# Side-chain substitutions in a minibinder against a peptidoglycan hydrolase

The site on this gammaproteobacterial peptidoglycan hydrolase poses a mixed chemical problem. Aliphatic and aromatic side chains lie among charged residues and exposed backbone groups, so a binder has to cover nonpolar surface without stranding the polar groups beside it. All structures here are computed, and every binding outcome is inferred from them rather than measured.

Target sequence, possibly one domain of the protein: MAGVDWRWPTAGAVARAFDASAARRGIGIRGQAGQTVVAAADGEVVYSGTALIGYGELIIIKHSATMLSAYGHNRRRLVAEGARVRAGQPIGEMGLDETDQAVLHFEIRRNGEPENPLEFLPPRD

Starting 87-residue minibinder: MKEIKLNKGEVELSLSGYPEEEGIFQVLVLPKDLEKEKDRKKVINLIIKKLKENGYKATKKPELIIRRVSGKVSSVLFTFNIKKEKQ

Co-folded model of the target and the binder:
């Protein structure tokens, strides 16, 4: 909790769990196509593009020297590389994943290594 | 021996999922200081070393996509074609 103040990047239930052994490097949050995706914490956009296989329309935000988050399968990206963002600021619109389901792919990484976002995000009752 | 380790303020994202035989291996590096080709070549060599430690070899020169913000490198995507070494 110290350092980075995380919030959920979009509404909806977790439909895919983090599992490093199964190459699931983040969580999938189920919503509706076009649903707002927000920055999960204050930071700077360090990547906005489509070149990473398996991520679709991708935004990566750096939050500290060691922490970043990734937001995959957008249908529209609202921020460009170099933009500064605040937690809760709209950064994208949810698109469809490779199975045509409206699911945001969301990662939190420490020093480049994926970690379970549920260990950082606030509890949902 | 450390895996790929970059200078402070830089972050790498390994997009690993090693193929059974051959496929793509991508690394995204978010550096402040990969302007010089020699420094990018050092990263290539480190990634090749990591691949070899995991039983893979690069089968051709990696492709680099260099992204810039305000004229400065903001990220470098390294894309390797890799193949499992016979064991």

Initially, the binder's first strand places Val11 and Leu13 on target Leu68. Its second strand lays Ile24, Gln26, Leu28 and Leu30 across target Val46, Tyr47 and the Ala51–Ile53 loop, while its fourth pairs Arg67 with target Glu81. Each mutant is made from the running best and compared with it.

## Q26V+L77A

Bearing Q26V+L77A, the binder is predicted to bind less strongly than the starting design. Binder Gln26 originally hydrogen-bonds to the backbone of target Ala51 and Ile53, while Leu77, on the binder's fifth strand, rests on target Ala51 and Leu52. Valine has no side-chain amide and alanine has little reach, so either could loosen the hold on this loop. The mutant has no reliable pose and is discarded.

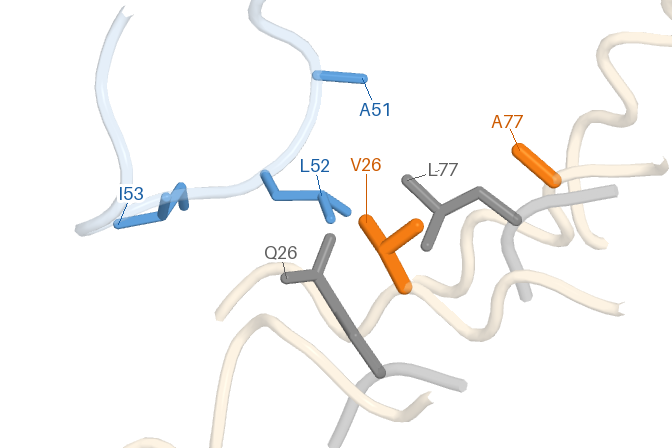
Q26V+L77A beside target Ala51, Leu52 and Ile53, with old side chains gray, new ones orange and target residues blue. Throughout, dashed lines are the polar contacts of just the one model drawn; the text goes by what most predictions agree on, which may be fewer bonds.

## L28K+I65Y

L28K+I65Y is expected to give a far poorer binder than the running best. Binder Leu28 lies against target Tyr47 and Leu52, whereas Ile65, on the binder's fourth strand, only grazes target Ala51. Burying a lysine charge among nonpolar groups is a plausible cost, but the mutant cannot be placed reliably, and the bulky tyrosine may contribute.

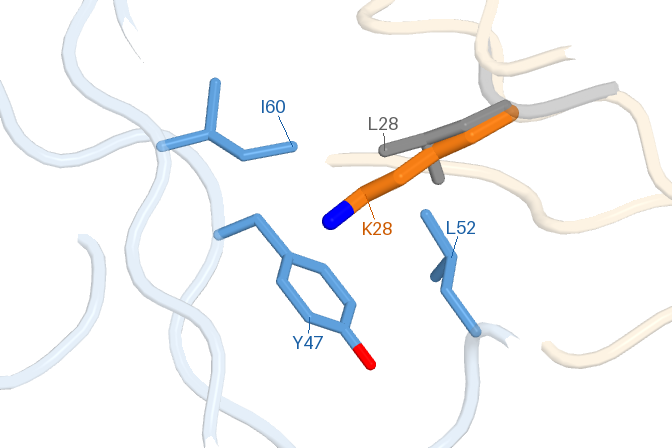
L28K, laid onto the earlier pose, with target Tyr47, Leu52 and Ile60.

## L28Q+L30V

Predicted affinity following L28Q+L30V decreases sharply from the running best. The two second-strand leucines cover target Val46, Tyr47 and Leu52. Glutamine brings polarity and valine shortens the side chain, suggesting that this patch can suffer even without an added charge. No dependable pose is available to show the new contacts.

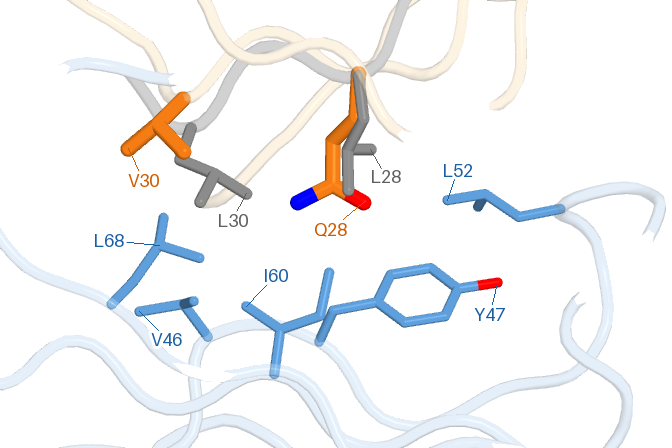
L28Q+L30V, laid onto the earlier pose, with target Val46, Tyr47, Leu52, Ile60 and Leu68.

## L13D+L77V

Introducing L13D+L77V keeps the binder's predicted affinity about the same. Binder Leu13 touches target Leu68, Arg109 and Gly112; the aspartate instead sits near the like charge of target Glu113. Binder Val77 retains target Ala51 but loses Leu52. These apparently unfavorable changes do not explain the neutral result, although the pose shifts and may compensate. The starting design remains the running best.

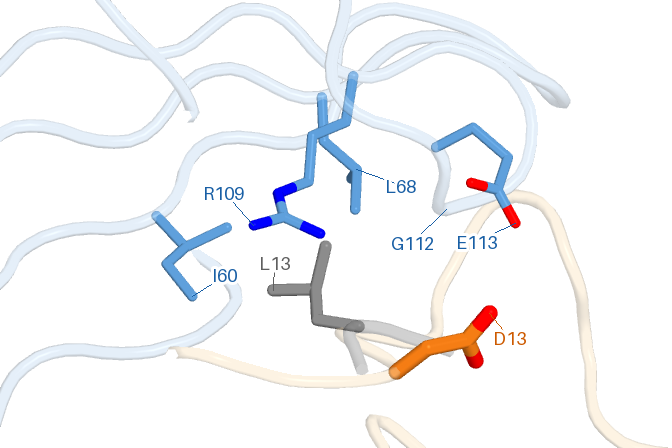
L13D among target Ile60, Leu68, Arg109, Gly112 and Glu113.

## V11I+S14I

In terms of predicted binding, V11I+S14I makes the binder superior to the running best. On the first strand, Val11's packing against target Leu68 gives way to light contacts from Ile11 to target Lys62, Ala65, Leu68, Asn111 and Gly112. Binder Ser14 only brushes target Arg109, whereas Ile14 makes a backbone hydrogen bond to target Arg25. Isoleucine favors extended backbone and may steady this strand, but neither substitution is tested alone. Both are carried forward.

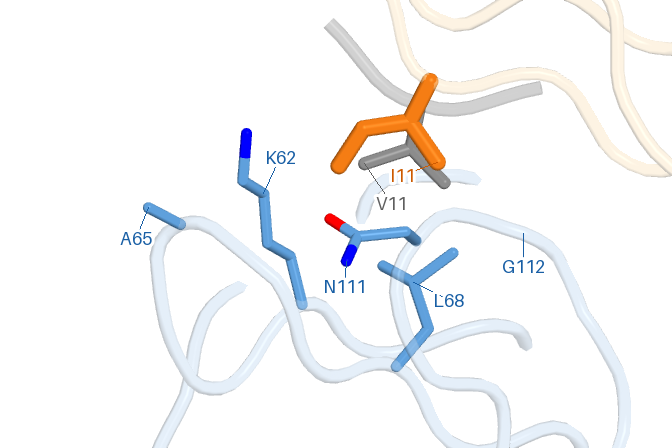
V11I with target Lys62, Ala65, Leu68, Asn111 and Gly112.

## I24Y+R67D+V69I

Bearing I24Y+R67D+V69I, the binder is modelled to bind less strongly. Binder Arg67 forms a salt bridge with target Glu81 and a hydrogen bond to the backbone of target Ser48. Aspartate loses both and confronts that glutamate with a like charge, a likely penalty. Binder Tyr24 keeps the contact with target Ile53, while Ile69 retains target Glu81 but loses Gly82. Gains elsewhere, including a salt bridge from binder Glu3 to target Arg109, apparently fail to compensate.

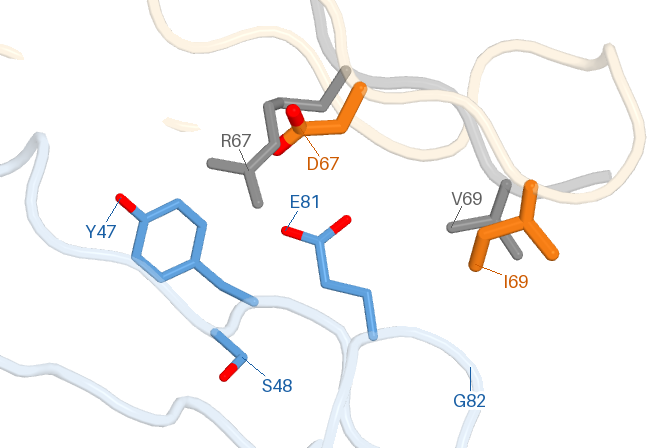
R67D+V69I with target Tyr47, Ser48, Glu81 and Gly82.

## I11K+G17N

I11K+G17N yields a binder predicted to be poorer than the running best. The light contacts of binder Ile11 disappear, and lysine finds no stable partner. In the loop after the first strand, Asn17 hydrogen-bonds to target Arg25, which glycine scarcely reaches. Losing the nonpolar side chain may outweigh that bond, though losing glycine's flexibility could also matter.

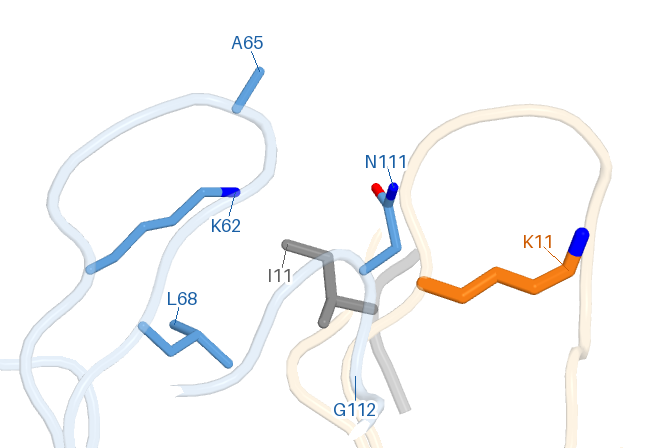
I11K with target Lys62, Ala65, Leu68, Asn111 and Gly112.

## E12K+L30M

Computed affinity following E12K+L30M falls far below that of the running best. Binder Glu12 lies near the like-charged target Glu113; lysine instead hydrogen-bonds to the backbone of target Ala65 and leans on Thr66 and Leu68. Binder Met30 contacts target Val46 and Leu68, as leucine does. However, the pose shifts: binder Leu13 leaves target Arg109, binder Leu15 leaves target Leu52, and binder Ile14 trades its bond to target Arg25 for packing on those two residues. The rearrangement may cost more than the local gains provide.

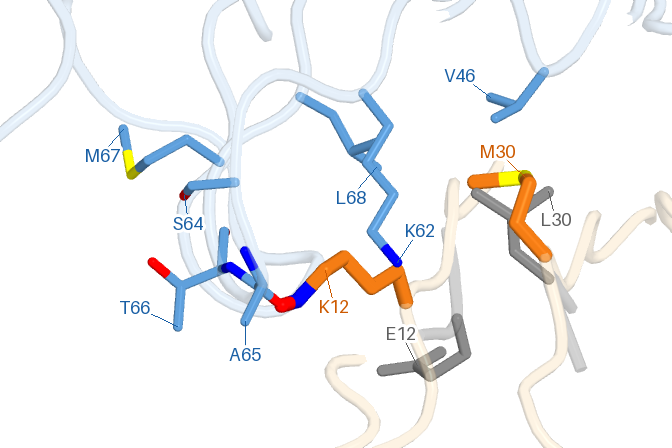
E12K+L30M with target Val46, Lys62, Ala65, Thr66 and Leu68.

## I14T+L30V

Introducing I14T+L30V greatly lowers predicted affinity. Binder Thr14 preserves the backbone bond to target Arg25, but Val30 reaches only target Val46, losing Leu68. A new salt bridge between binder Lys5 and target Glu113 does not rescue the mutant. This second large loss involving L30V suggests that leucine's reach matters, although another substitution accompanies it each time.

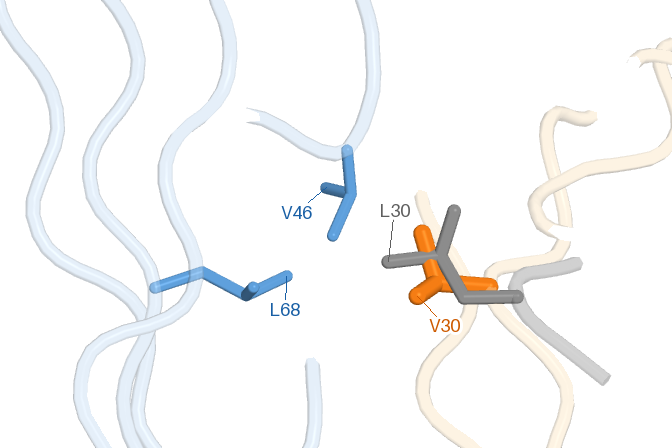
L30V with target Val46 and Leu68.

## I11M+E12Q+L30Q

In terms of modelled binding, I11M+E12Q+L30Q makes the binder far inferior to the running best. Neutralizing binder Glu12 should ease repulsion from target Glu113, but Gln30 puts an amide where leucine covers target Val46 and Leu68, and Met11 replaces a branched side chain with a flexible one. Lost nonpolar packing is a reasonable guess, with no trustworthy pose to confirm it.

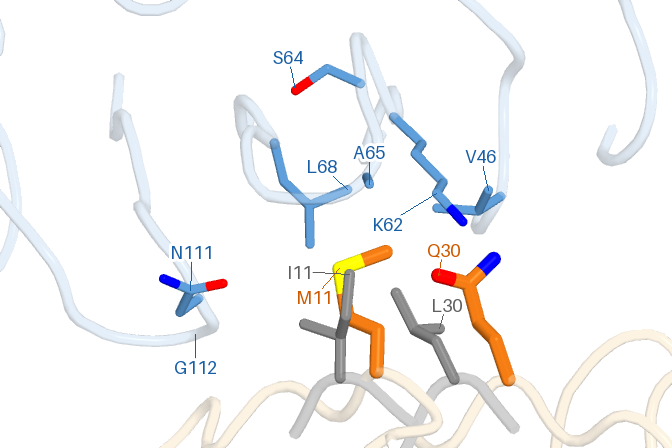
I11M+L30Q with target Val46, Lys62, Ala65, Leu68 and Asn111.

## I24F+R67M

Bearing I24F+R67M, the binder is expected to bind less strongly. Binder Phe24 meets target Ile53, as isoleucine does. Binder Met67 rests on target Tyr47 but cannot reproduce arginine's polar bonds to target Ser48 and Glu81, and binder Ile14 loses its bond to target Arg25. Removing arginine may therefore hurt even without charge reversal, although both mutants lacking it also carry an aromatic residue at position 24.

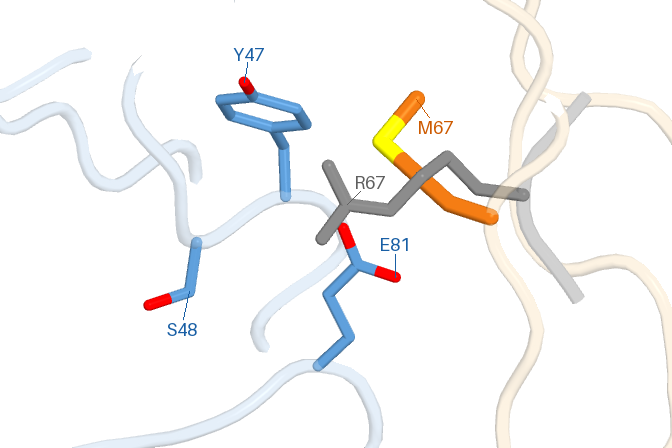
R67M with target Tyr47, Ser48 and Glu81.

## G9S+E12I+I65E

G9S+E12I+I65E is predicted to give a better binder than the running best. Binder Ile12 removes the negative charge near target Glu113 and lightly touches target Asn111 and Gly112. Binder loop position 9 has no persistent contact before or after, and Glu65 skims target Ala51 as isoleucine does. Elsewhere, binder Gln26 gains packing against target Leu52, while Ile14 loses its bond to target Arg25, which thus seems dispensable. Relief of repulsion is a plausible but unisolated cause. All three substitutions are kept.

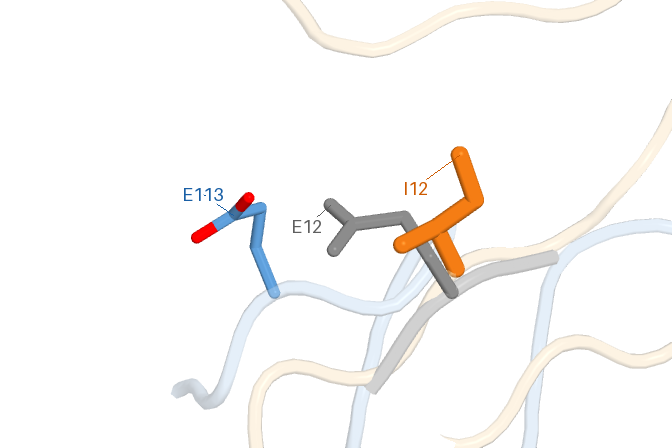
E12I beside target Glu113.

## I11A+Q26M

Modelled affinity following I11A+Q26M drops steeply from the running best. There, binder Ile11 lies on target Leu68, and Gln26 bonds to the backbone of target Ala51 and Ile53 while touching Leu52. Alanine removes bulk, and methionine approximates glutamine's size without its amide. As with the Q26V mutant, no reliable pose emerges, consistent with those hydrogen bonds helping to position the binder.

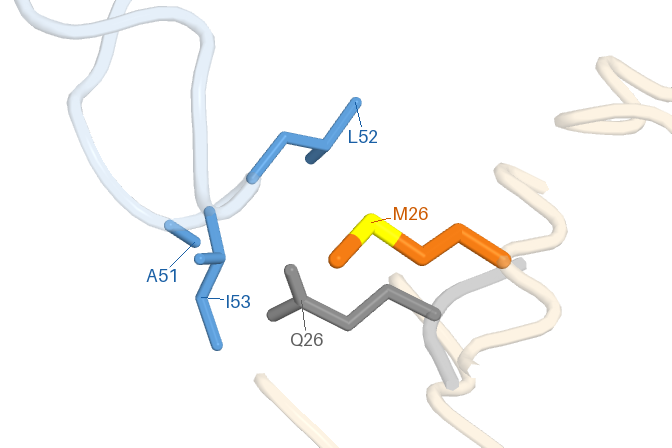
Q26M with target Ala51, Leu52 and Ile53.

## L13M+R67K

Introducing L13M+R67K lowers computed affinity. Binder Lys67 retains arginine's contacts with target Tyr47, Ser48 and Glu81, including the salt bridge. Binder Met13 gives up leucine's packing on target Leu68 and Arg109 and makes a backbone bond to Arg109, while binder Ile14 loses its own. The visible changes lie on the first strand, but the earlier tolerance of L13D cautions against blaming lost leucine packing alone.

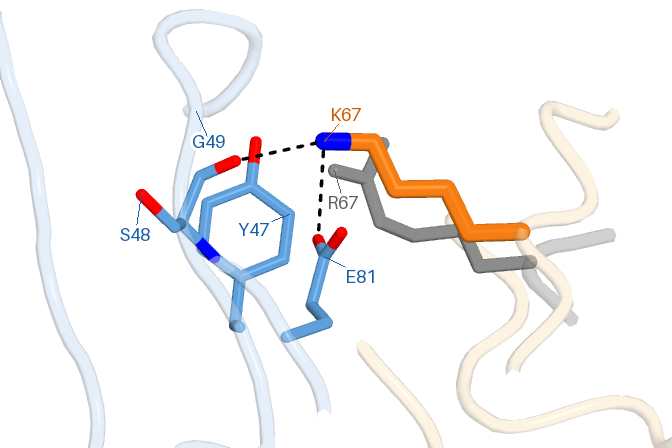
R67K with target Tyr47, Ser48, Gly49 and Glu81.

## E10D+P31K

In terms of expected binding, E10D+P31K makes the binder superior to the running best. Neither loop position engages the target steadily, before or after. Instead, binder Ser9 gains a backbone hydrogen bond to target Lys62, and binder Leu13 exchanges target Arg109 for Ile60 and Gly112. The effect is presumably indirect, with altered loops letting the first strand settle differently. Both substitutions are carried forward.

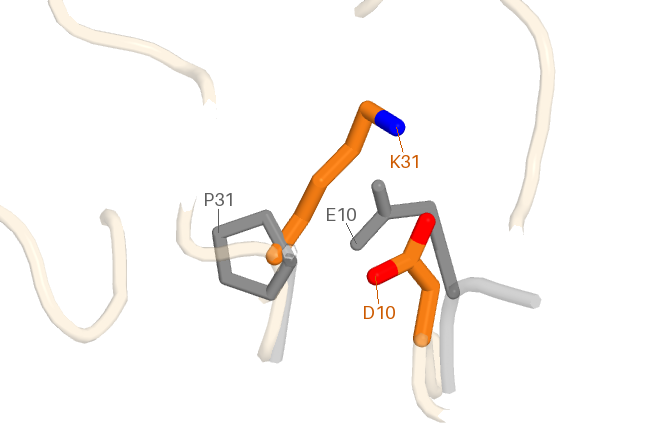
E10D+P31K, with no target residue near enough to be drawn.

## L15M+S16E

Bearing L15M+S16E, the binder is predicted to bind less strongly. In a binder loop, Leu15 covers target Leu52 and Tyr55 and makes a backbone bond to target Arg25. Methionine merely grazes that arginine, as does either residue at position 16. Binder Ile11 and Leu13 also leave target Leu68, and binder Ser9 loses its bond to target Lys62. This loosening seems to outweigh new contacts from binder Leu30 and Leu77 to target Leu68 and Ala51, respectively. The mutant is discarded.

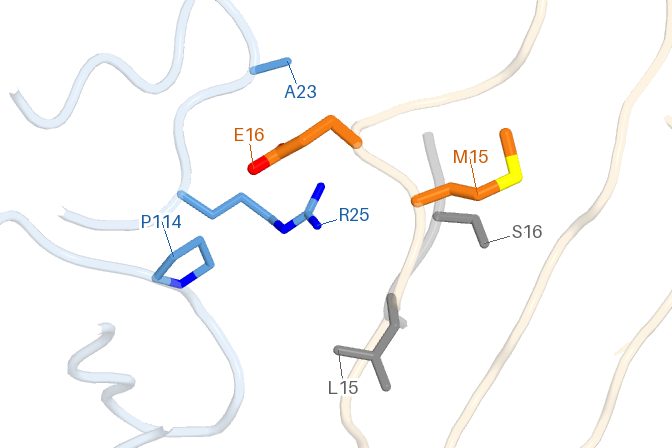
L15M+S16E, with the old binder laid onto the new pose, near target Ala23, Arg25 and Pro114.

## G9S+E10D+V11I+E12I+S14I+P31K+I65E

The overall best design carries these seven substitutions. It has a confidently modelled interface and is predicted to bind far better than the start.

Final sequence: MKEIKLNKSDIILILSGYPEEEGIFQVLVLKKDLEKEKDRKKVINLIIKKLKENGYKATKKPELEIRRVSGKVSSVLFTFNIKKEKQ

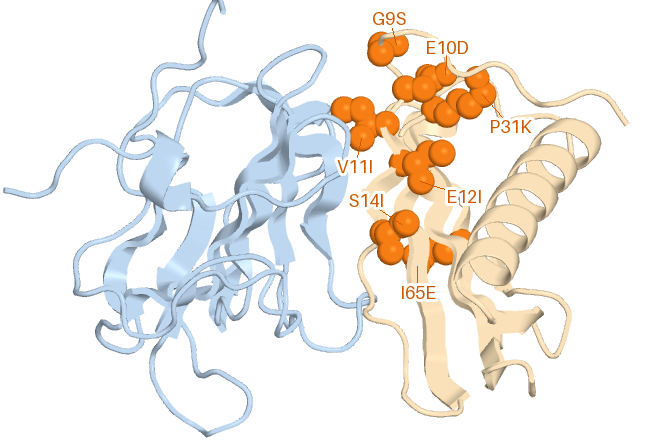
The final complex, with the target pale blue, the binder pale orange and side chains that differ from the start as orange spheres.

## What the predictions favor

The predictions favor a largely nonpolar second strand with a polar anchor: Leu28 on target Tyr47, Leu30 on target Val46, Ile24 on target Ile53, and the Gln26 amide bonded to the backbone of target Ala51 and Ile53. They also favor Arg67 bridging target Ser48 and Glu81, and Leu15 over target Leu52 and Tyr55. On the first strand, the preferred design has isoleucines at 11, 12 and 14, with Ile11 on target Leu68, while position 13 gives mixed evidence.

Because every mutant combines substitutions, these preferences remain inferences. The predictions argue against polar residues at binder position 28, replacing leucine at 30, losing the amide at 26, and placing acidic side chains close to target Glu81.